Designing a nanobody against archaeal ribosomal protein uL23

A proline, its rigid ring following a leucine and a lysine in a short strand, marks the site considered here. The target is uL23, a protein of the archaeal large ribosomal subunit, and the binder is a nanobody. All structures and outcomes come from computation, and none has been measured by experiment.

Target sequence: MRSPYDILLKPFVTEKSMLQIERENKIWFIVYERATRTQIKNAVEEISGMKVSNINILRDKEGKKAIVKISKDFSAEELATKLGIF

Starting nanobody: QVQLQESGGGLVQAGGSLRLSCAASEHNEFIRVLGWFRQAPGKEREFVAAIRVSDGSTYYADSVKGRFTISRDNAKRTQYLQMSSLKPEDTAVYYCAAALFQSTPFRVENFFYWGQGTQVTVSS

Folding the sequences together gives this model.
Amino acid sequence: MRSPYDILLKPFVTEKSMLQIERENKIWFIVYERATRTQIKNAVEEISGMKVSNINILRDKEGKKAIVKISKDFSAEELATKLGIF
Amino acid sequence: QVQLQESGGGLVQAGGSLRLSCAASEHNEFIRVLGWFRQAPGKEREFVAAIRVSDGSTYYADSVKGRFTISRDNAKRTQYLQMSSLKPEDTAVYYCAAALFQSTPFRVENFFYWGQGTQVTVSS
Repeated sequence: MRSPYDILLKPFVTEKSMLQIERENKIWFIVYERATRTQIKNAVEEISGMKVSNINILRDKEGKKAIVKISKDFSAEELATKLGIF
Repeated sequence: QVQLQESGGGLVQAGGSLRLSCAASEHNEFIRVLGWFRQAPGKEREFVAAIRVSDGSTYYADSVKGRFTISRDNAKRTQYLQMSSLKPEDTAVYYCAAALFQSTPFRVENFFYWGQGTQVTVSS
């Protein structure tokens, strides 16, 4: 059975996060408060078919965020396009 | 690049009916929920209705249950909100919205795509 809560809530889009997609191959998500790094990695890899190389987690006024670095063999910009960020 | 565009708003007498439409500019495979929210002046945007893409299940705020019906036409990439037995309290800007990934809960912060809104005014 899947978790009773979805792991990824939505992409988090700001001027900074959009620049990091292009420049650092990173994409930001707002995620479920109790989500683990492993759950976030698995969710992103499942939705995208891409590999994740690193995840940074932070909390602020908009909630729990994950900064997901996509492996160099894949493009965060391509994922962002499919998600409709661009 | 999904853009949502509402139509069908207007002025209607209490007890009357309106049908709102919301067209999407393109398909997006990650959309899991289509919904309607509304915002009256000076109030926060509130949930009205939602339809889950996977199975067509519908959900309604208690304040509109039995009076409003959400539906969709996949071929036209359009969702509808049929509003009946309208009350002055239903006066608001109505927004269509779409959520990625999750199918519940139906809160404003969970929706990623938003239309620009259409005014519905119900006169007494």

Numbering runs sequentially along each chain and follows no antibody scheme. At the outset, the nanobody's CDR3 loop lies against the target's Leu9, Lys10 and Pro11, while CDR1 meets the helical residues Ile47, Lys82 and Leu83. Each variant makes one replacement in the baseline, the best design so far.

1. The first replacement is phenylalanine 101 to isoleucine, in CDR3. The original ring packs against the target's Leu8, Lys10, Pro11, Phe29, Ile47 and Leu83. The replacement is expected to weaken binding greatly. No reliable pose emerges, perhaps because isoleucine branches close to the backbone and fits this part of the loop poorly.

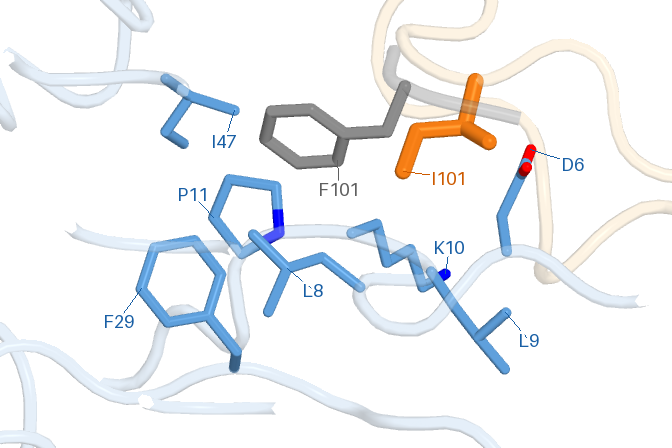
Phenylalanine 101 to isoleucine, overlaid on the earlier pose near Leu8, Pro11 and Phe29, with the old side chain gray, the new one orange and target residues blue. Here and below, any dashes link polar atoms that lie close in one sampled model; the discussion ignores those that don't recur across predictions.

2. Next door in CDR3, leucine 100, which rests on the target's Pro11, is changed to valine. In terms of predicted binding, this makes the nanobody far inferior to the baseline. Its placement becomes uncertain. Valine is hydrophobic too, but may be too short to reach the target.

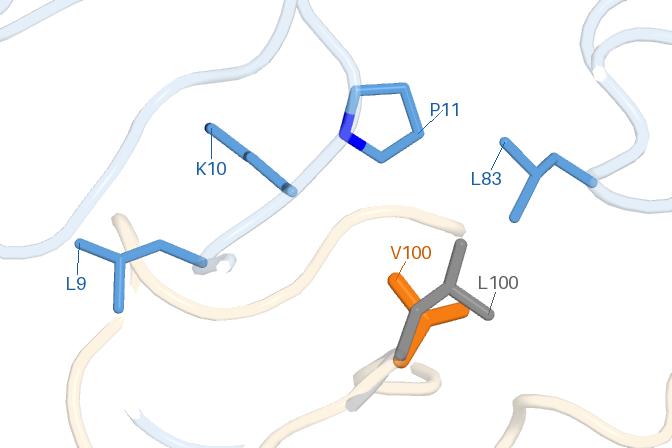
Leucine 100 to valine, with target residues Leu9, Lys10, Pro11 and Leu83.

3. Glutamine 102 to arginine alters a CDR3 residue that packs on the target's Leu9 and hydrogen-bonds to its backbone. Compared with the baseline, it produces looser predicted binding. Arginine still touches Leu9 but bonds to the backbone of Asp6 instead, suggesting that the longer, charged side chain suits the strand less well.

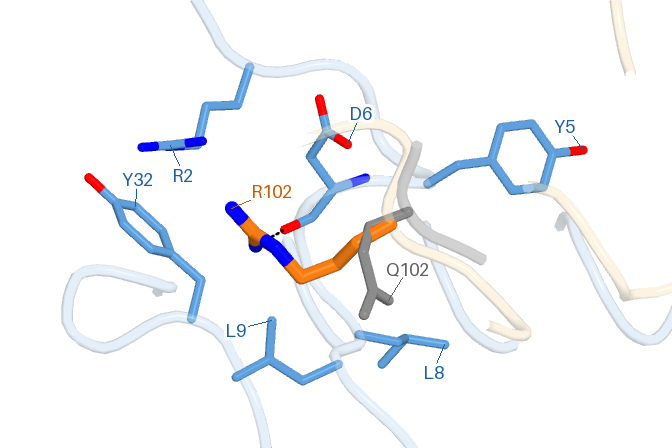
Glutamine 102 to arginine, with target residues Tyr5, Asp6 and Leu9.

4. Serine 103 to leucine enlarges a CDR3 residue that has no stable contact with the target. The replacement leaves the nanobody a much weaker binder in the model, with no dependable pose. Contacts do not explain this, though the loop may need a small residue here.

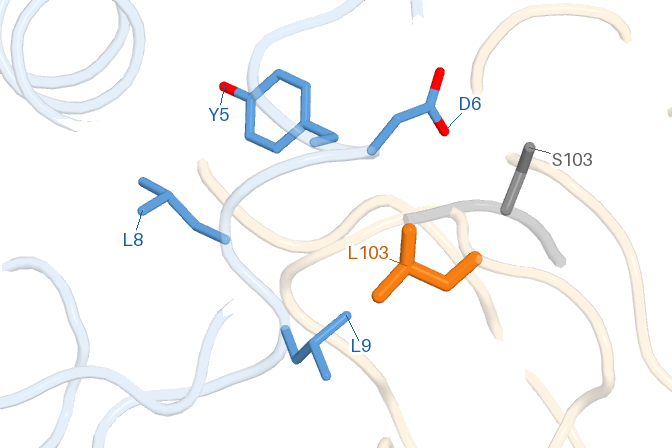
Serine 103 to leucine, with target residues Tyr5, Asp6, Leu8 and Leu9.

5. Phenylalanine 112 to aspartate puts a charge where a CDR3 ring packs on the target's Lys10, Pro11 and Val13. The computed consequence is greatly weakened binding. The complex cannot be modelled with confidence. Any attraction to Lys10 probably fails to repay the lost nonpolar packing.

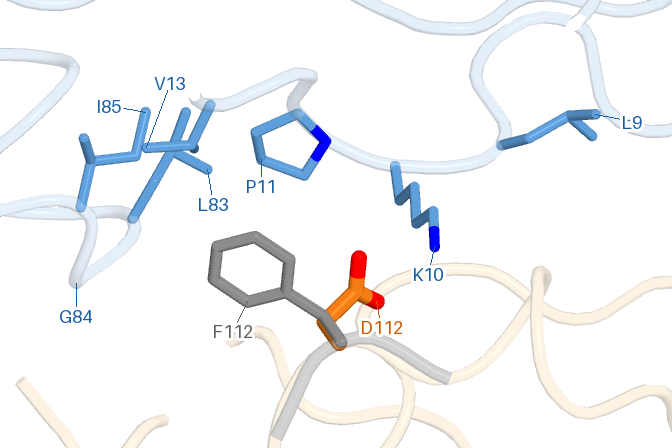
Phenylalanine 112 to aspartate, overlaid on the earlier pose near the target's Lys10, Pro11 and Val13.

6. Serine 103 to arginine gives this noncontacting nanobody position a long, positive side chain. It is expected to weaken binding severely, and the pose is unresolved. Since leucine and arginine differ so much in polarity, their shared bulk is the likelier cause.

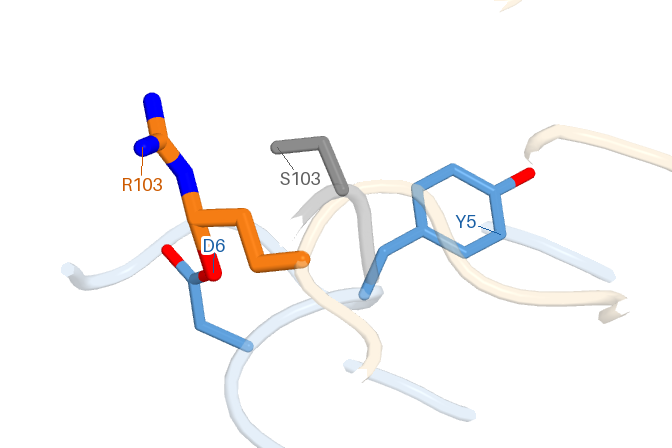
Serine 103 to arginine, with target residues Tyr5 and Asp6.

7. Tyrosine 113 to lysine changes a CDR3 residue that hydrogen-bonds to the backbone of the target's Leu83. This presumably makes the nanobody far inferior to the baseline at binding. No trustworthy pose is found. Lysine can donate a hydrogen bond, but may be too flexible to hold it in place as a ring does.

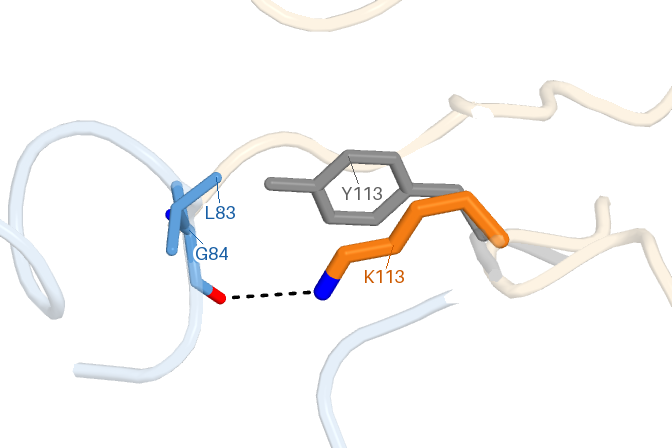
Tyrosine 113 to lysine, with target residues Leu83 and Gly84.

8. Glutamine 102 to methionine keeps a similar length but removes the amide that bonds to the target's Leu9 backbone. Relative to the baseline, it produces much looser modelled binding. The nanobody has no convincing placement, which suggests that this position needs hydrogen bonding as well as packing.

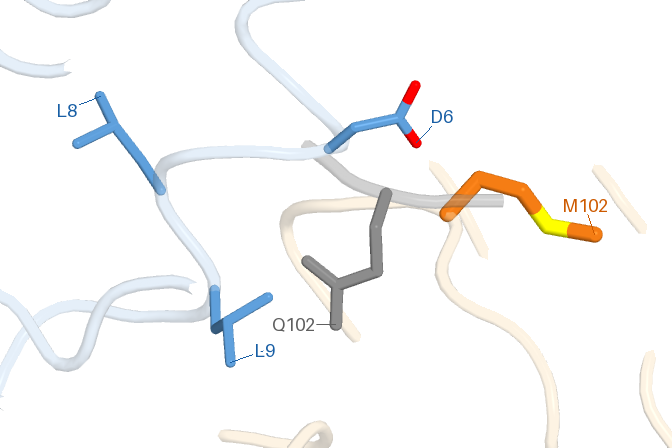
Glutamine 102 to methionine, with target residues Asp6, Leu8 and Leu9.

9. Phenylalanine 112 to leucine offers the target's Lys10, Pro11 and Val13 an aliphatic group in place of a ring. The replacement leaves a far weaker predicted binder whose pose is in doubt. Hydrophobicity alone seems insufficient, and the broad, flat face of phenylalanine may matter.

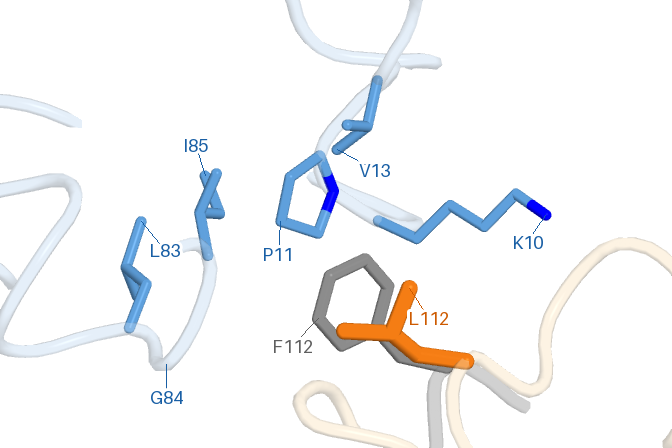
Phenylalanine 112 to leucine, with target residues Lys10, Pro11, Val13 and Ile85.

10. Tyrosine 113 to aspartate shortens the side chain that bonds to the target's Leu83 backbone. The predicted consequence is sharply weakened binding, without a credible pose. Neither charge serves here, so tyrosine's combination of ring and hydroxyl is probably what counts.

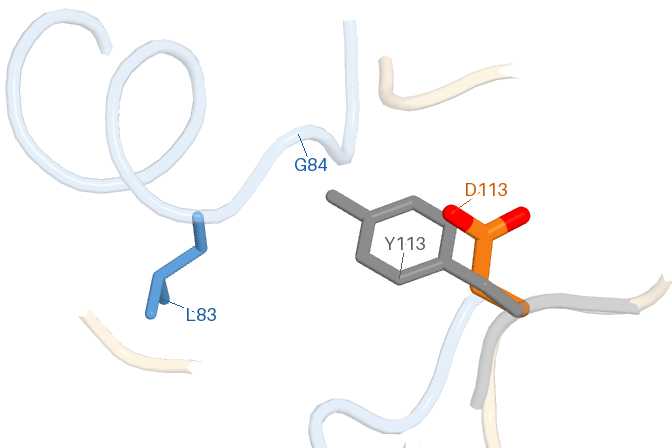
Tyrosine 113 to aspartate, overlaid on the earlier pose near the target's Leu83 and Gly84.

11. Phenylalanine 112 to glycine removes the side chain lying on the target's Lys10, Pro11 and Val13. This is expected to weaken binding greatly. No firm pose remains, plausibly because the patch is uncovered and the loop is more mobile.

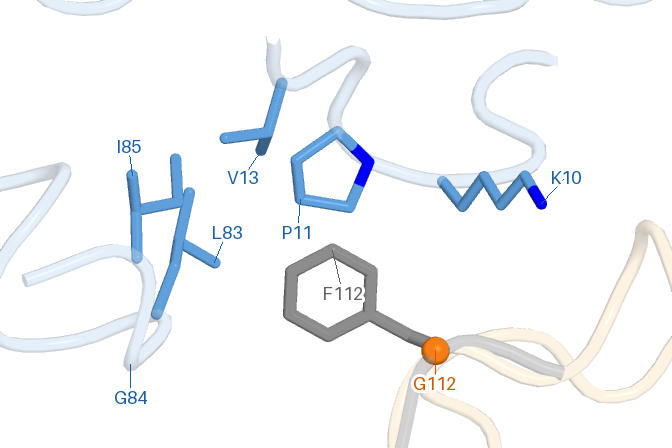
Phenylalanine 112 to glycine, overlaid on the earlier pose near the target's Lys10, Pro11 and Val13.

12. Phenylalanine 101 to serine puts a small polar group in place of the ring among the target's Leu8, Pro11, Phe29 and their neighbours. In terms of predicted binding, it makes the nanobody superior to the baseline, and it is carried forward. Ser101 touches only Leu9, while the nanobody's Gln102 gains packing on Tyr5. The loop appears to settle differently, perhaps in a way that isoleucine hinders. A residue with many contacts is not necessarily the best occupant of its position.

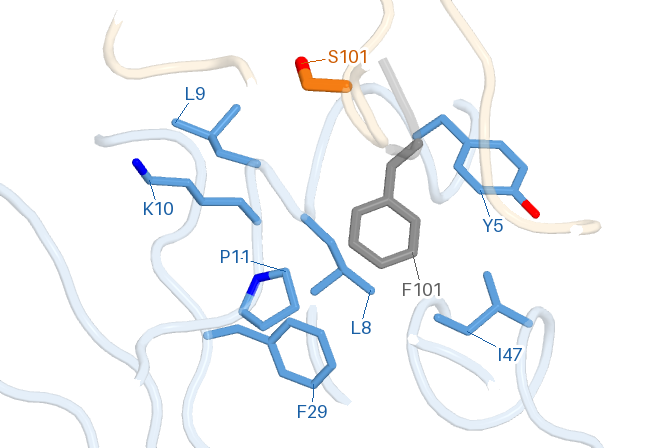
Phenylalanine 101 to serine, with target residues Tyr5, Leu8, Leu9, Pro11 and Phe29.

13. Arginine 32 to leucine alters a CDR1 residue that now packs on the target's Tyr5. Compared with the Ser101 baseline, it produces far looser computed binding. The pose is unreliable. Leucine may lack the reach and the flat, charged end that suit arginine to an aromatic partner.

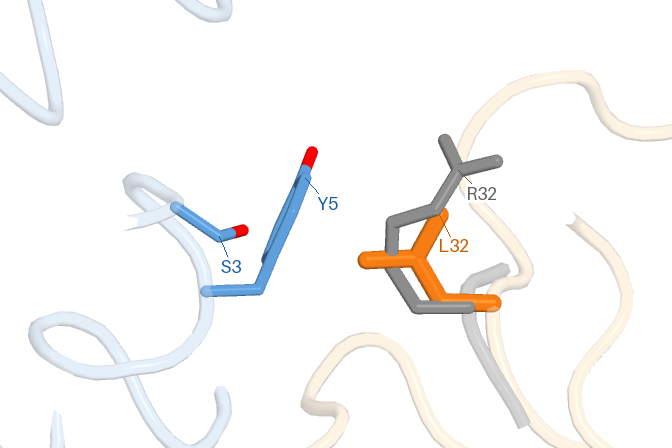
Arginine 32 to leucine, with target residues Ser3 and Tyr5.

14. Phenylalanine 112 to histidine changes a ring that now touches the target's Ile85 as well as Lys10, Pro11 and Val13. It leaves the nanobody a much weaker binder in the model, with no secure placement. Histidine is aromatic, but probably too small and polar for this patch.

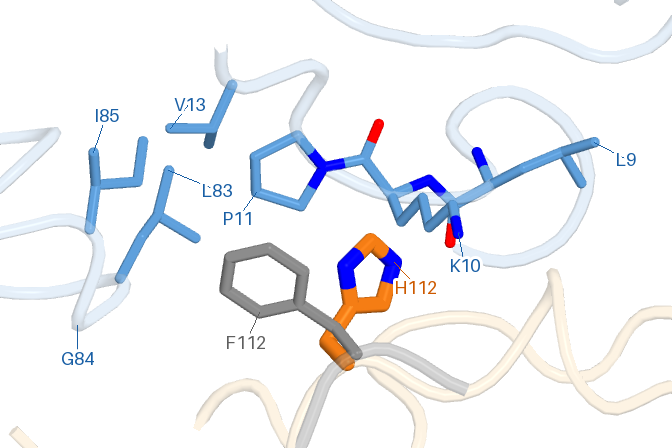
Phenylalanine 112 to histidine, overlaid on the earlier pose near the target's Pro11, Val13 and Ile85.

15. Leucine 100 to methionine changes a residue that, in this baseline, packs on the target's Tyr5 and Leu8. The predicted consequence is greatly strengthened binding, and Met100 joins Ser101 in the baseline. Methionine lies against Leu8, Leu9 and Lys10. Its long, unbranched chain can presumably follow the strand, where the short, branched valine tried earlier could not.

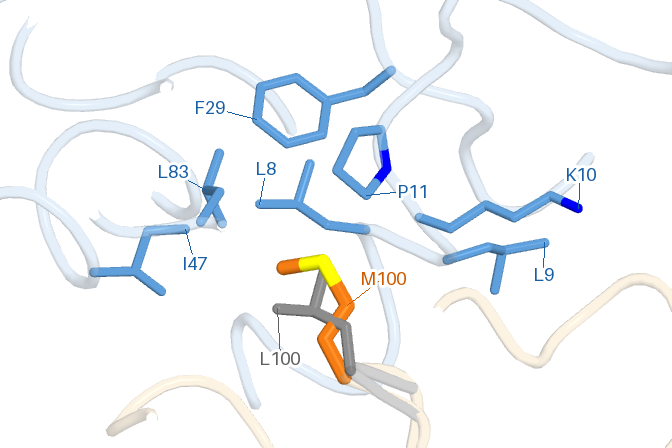
Leucine 100 to methionine, with target residues Leu8, Leu9, Lys10 and Pro11.

16. Arginine 32 to leucine is tried on the Met100 baseline, where the arginine still packs on the target's Tyr5. It is expected to weaken binding greatly and is not kept. Leu32 does touch Tyr5, as does the nanobody's Phe30, and its Gln1 gains a backbone hydrogen bond with the target's Phe86. However, Gln102 loses both its packing on Tyr5 and its backbone hydrogen bond to it. Arginine may therefore help hold Tyr5 and CDR3 together.

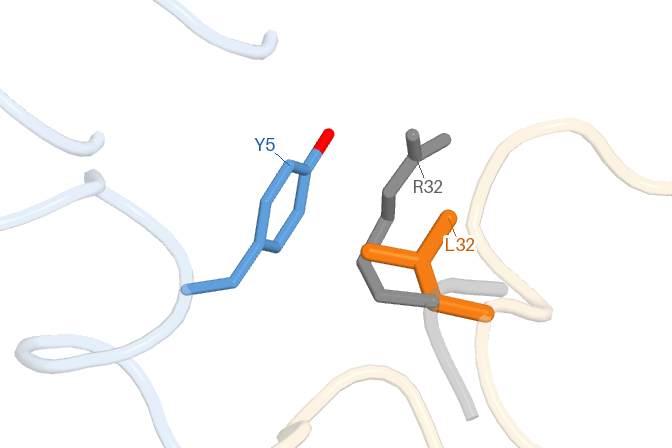
Arginine 32 to leucine, with target residue Tyr5.

17. Serine 101 to tyrosine returns a ring to a position that touches only the target's Leu9. This presumably makes the nanobody a better binder than the baseline, and it is kept. Tyr101 packs on Asp6 and Leu9, away from the patch that Phe101 originally covered. With Met100 along the strand, a ring with a polar tip probably suits this partly polar surface.

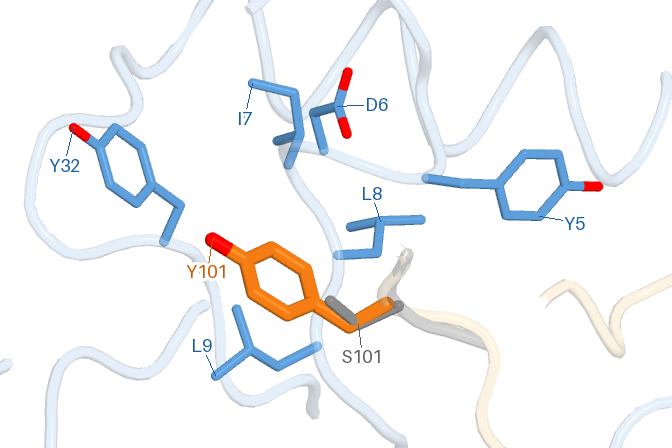
Serine 101 to tyrosine, with target residues Tyr5, Asp6, Leu8 and Leu9.

The best design overall carries leucine 100 to methionine and phenylalanine 101 to tyrosine, the latter reached through serine. It has a confidently modelled interface and is predicted to bind far better than the starting nanobody.

Final nanobody: QVQLQESGGGLVQAGGSLRLSCAASEHNEFIRVLGWFRQAPGKEREFVAAIRVSDGSTYYADSVKGRFTISRDNAKRTQYLQMSSLKPEDTAVYYCAAAMYQSTPFRVENFFYWGQGTQVTVSS

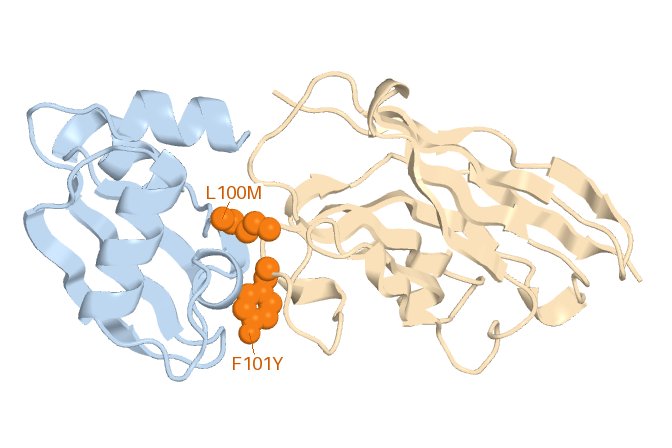
The whole final complex, with the target pale blue, the nanobody pale orange and the side chains that differ from the start as orange spheres.

The predictions favor a binder whose CDR3 follows the target from Tyr5 to Val13. Nanobody position 100 suits a long, flexible nonpolar chain, with methionine covering Tyr5, Leu8, Leu9 and Lys10. Position 101 accepts serine but, beside Met100, does better with tyrosine against Asp6 and Leu9. Position 102 favors glutamine and position 103 a small serine. Both hydrogen-bond to Asp6 in the final model, and Gln102 joins the nanobody's Arg32 in packing on Tyr5.

Farther along, the predictions favor phenylalanine at 112 over the target's Lys10, Pro11 and Val13, and tyrosine at 113 against Leu83 and its backbone. The nanobody's Phe30 on Ile47, Lys82 and Leu83, Glu109 at Lys10, and Gln1 on Gly84 complete the interface, although none is varied. The replacements to avoid, by these predictions, are valine at 100, isoleucine at 101, arginine or methionine at 102, bulk at 103, leucine at 32, smaller or more polar residues at 112, and a charge at 113.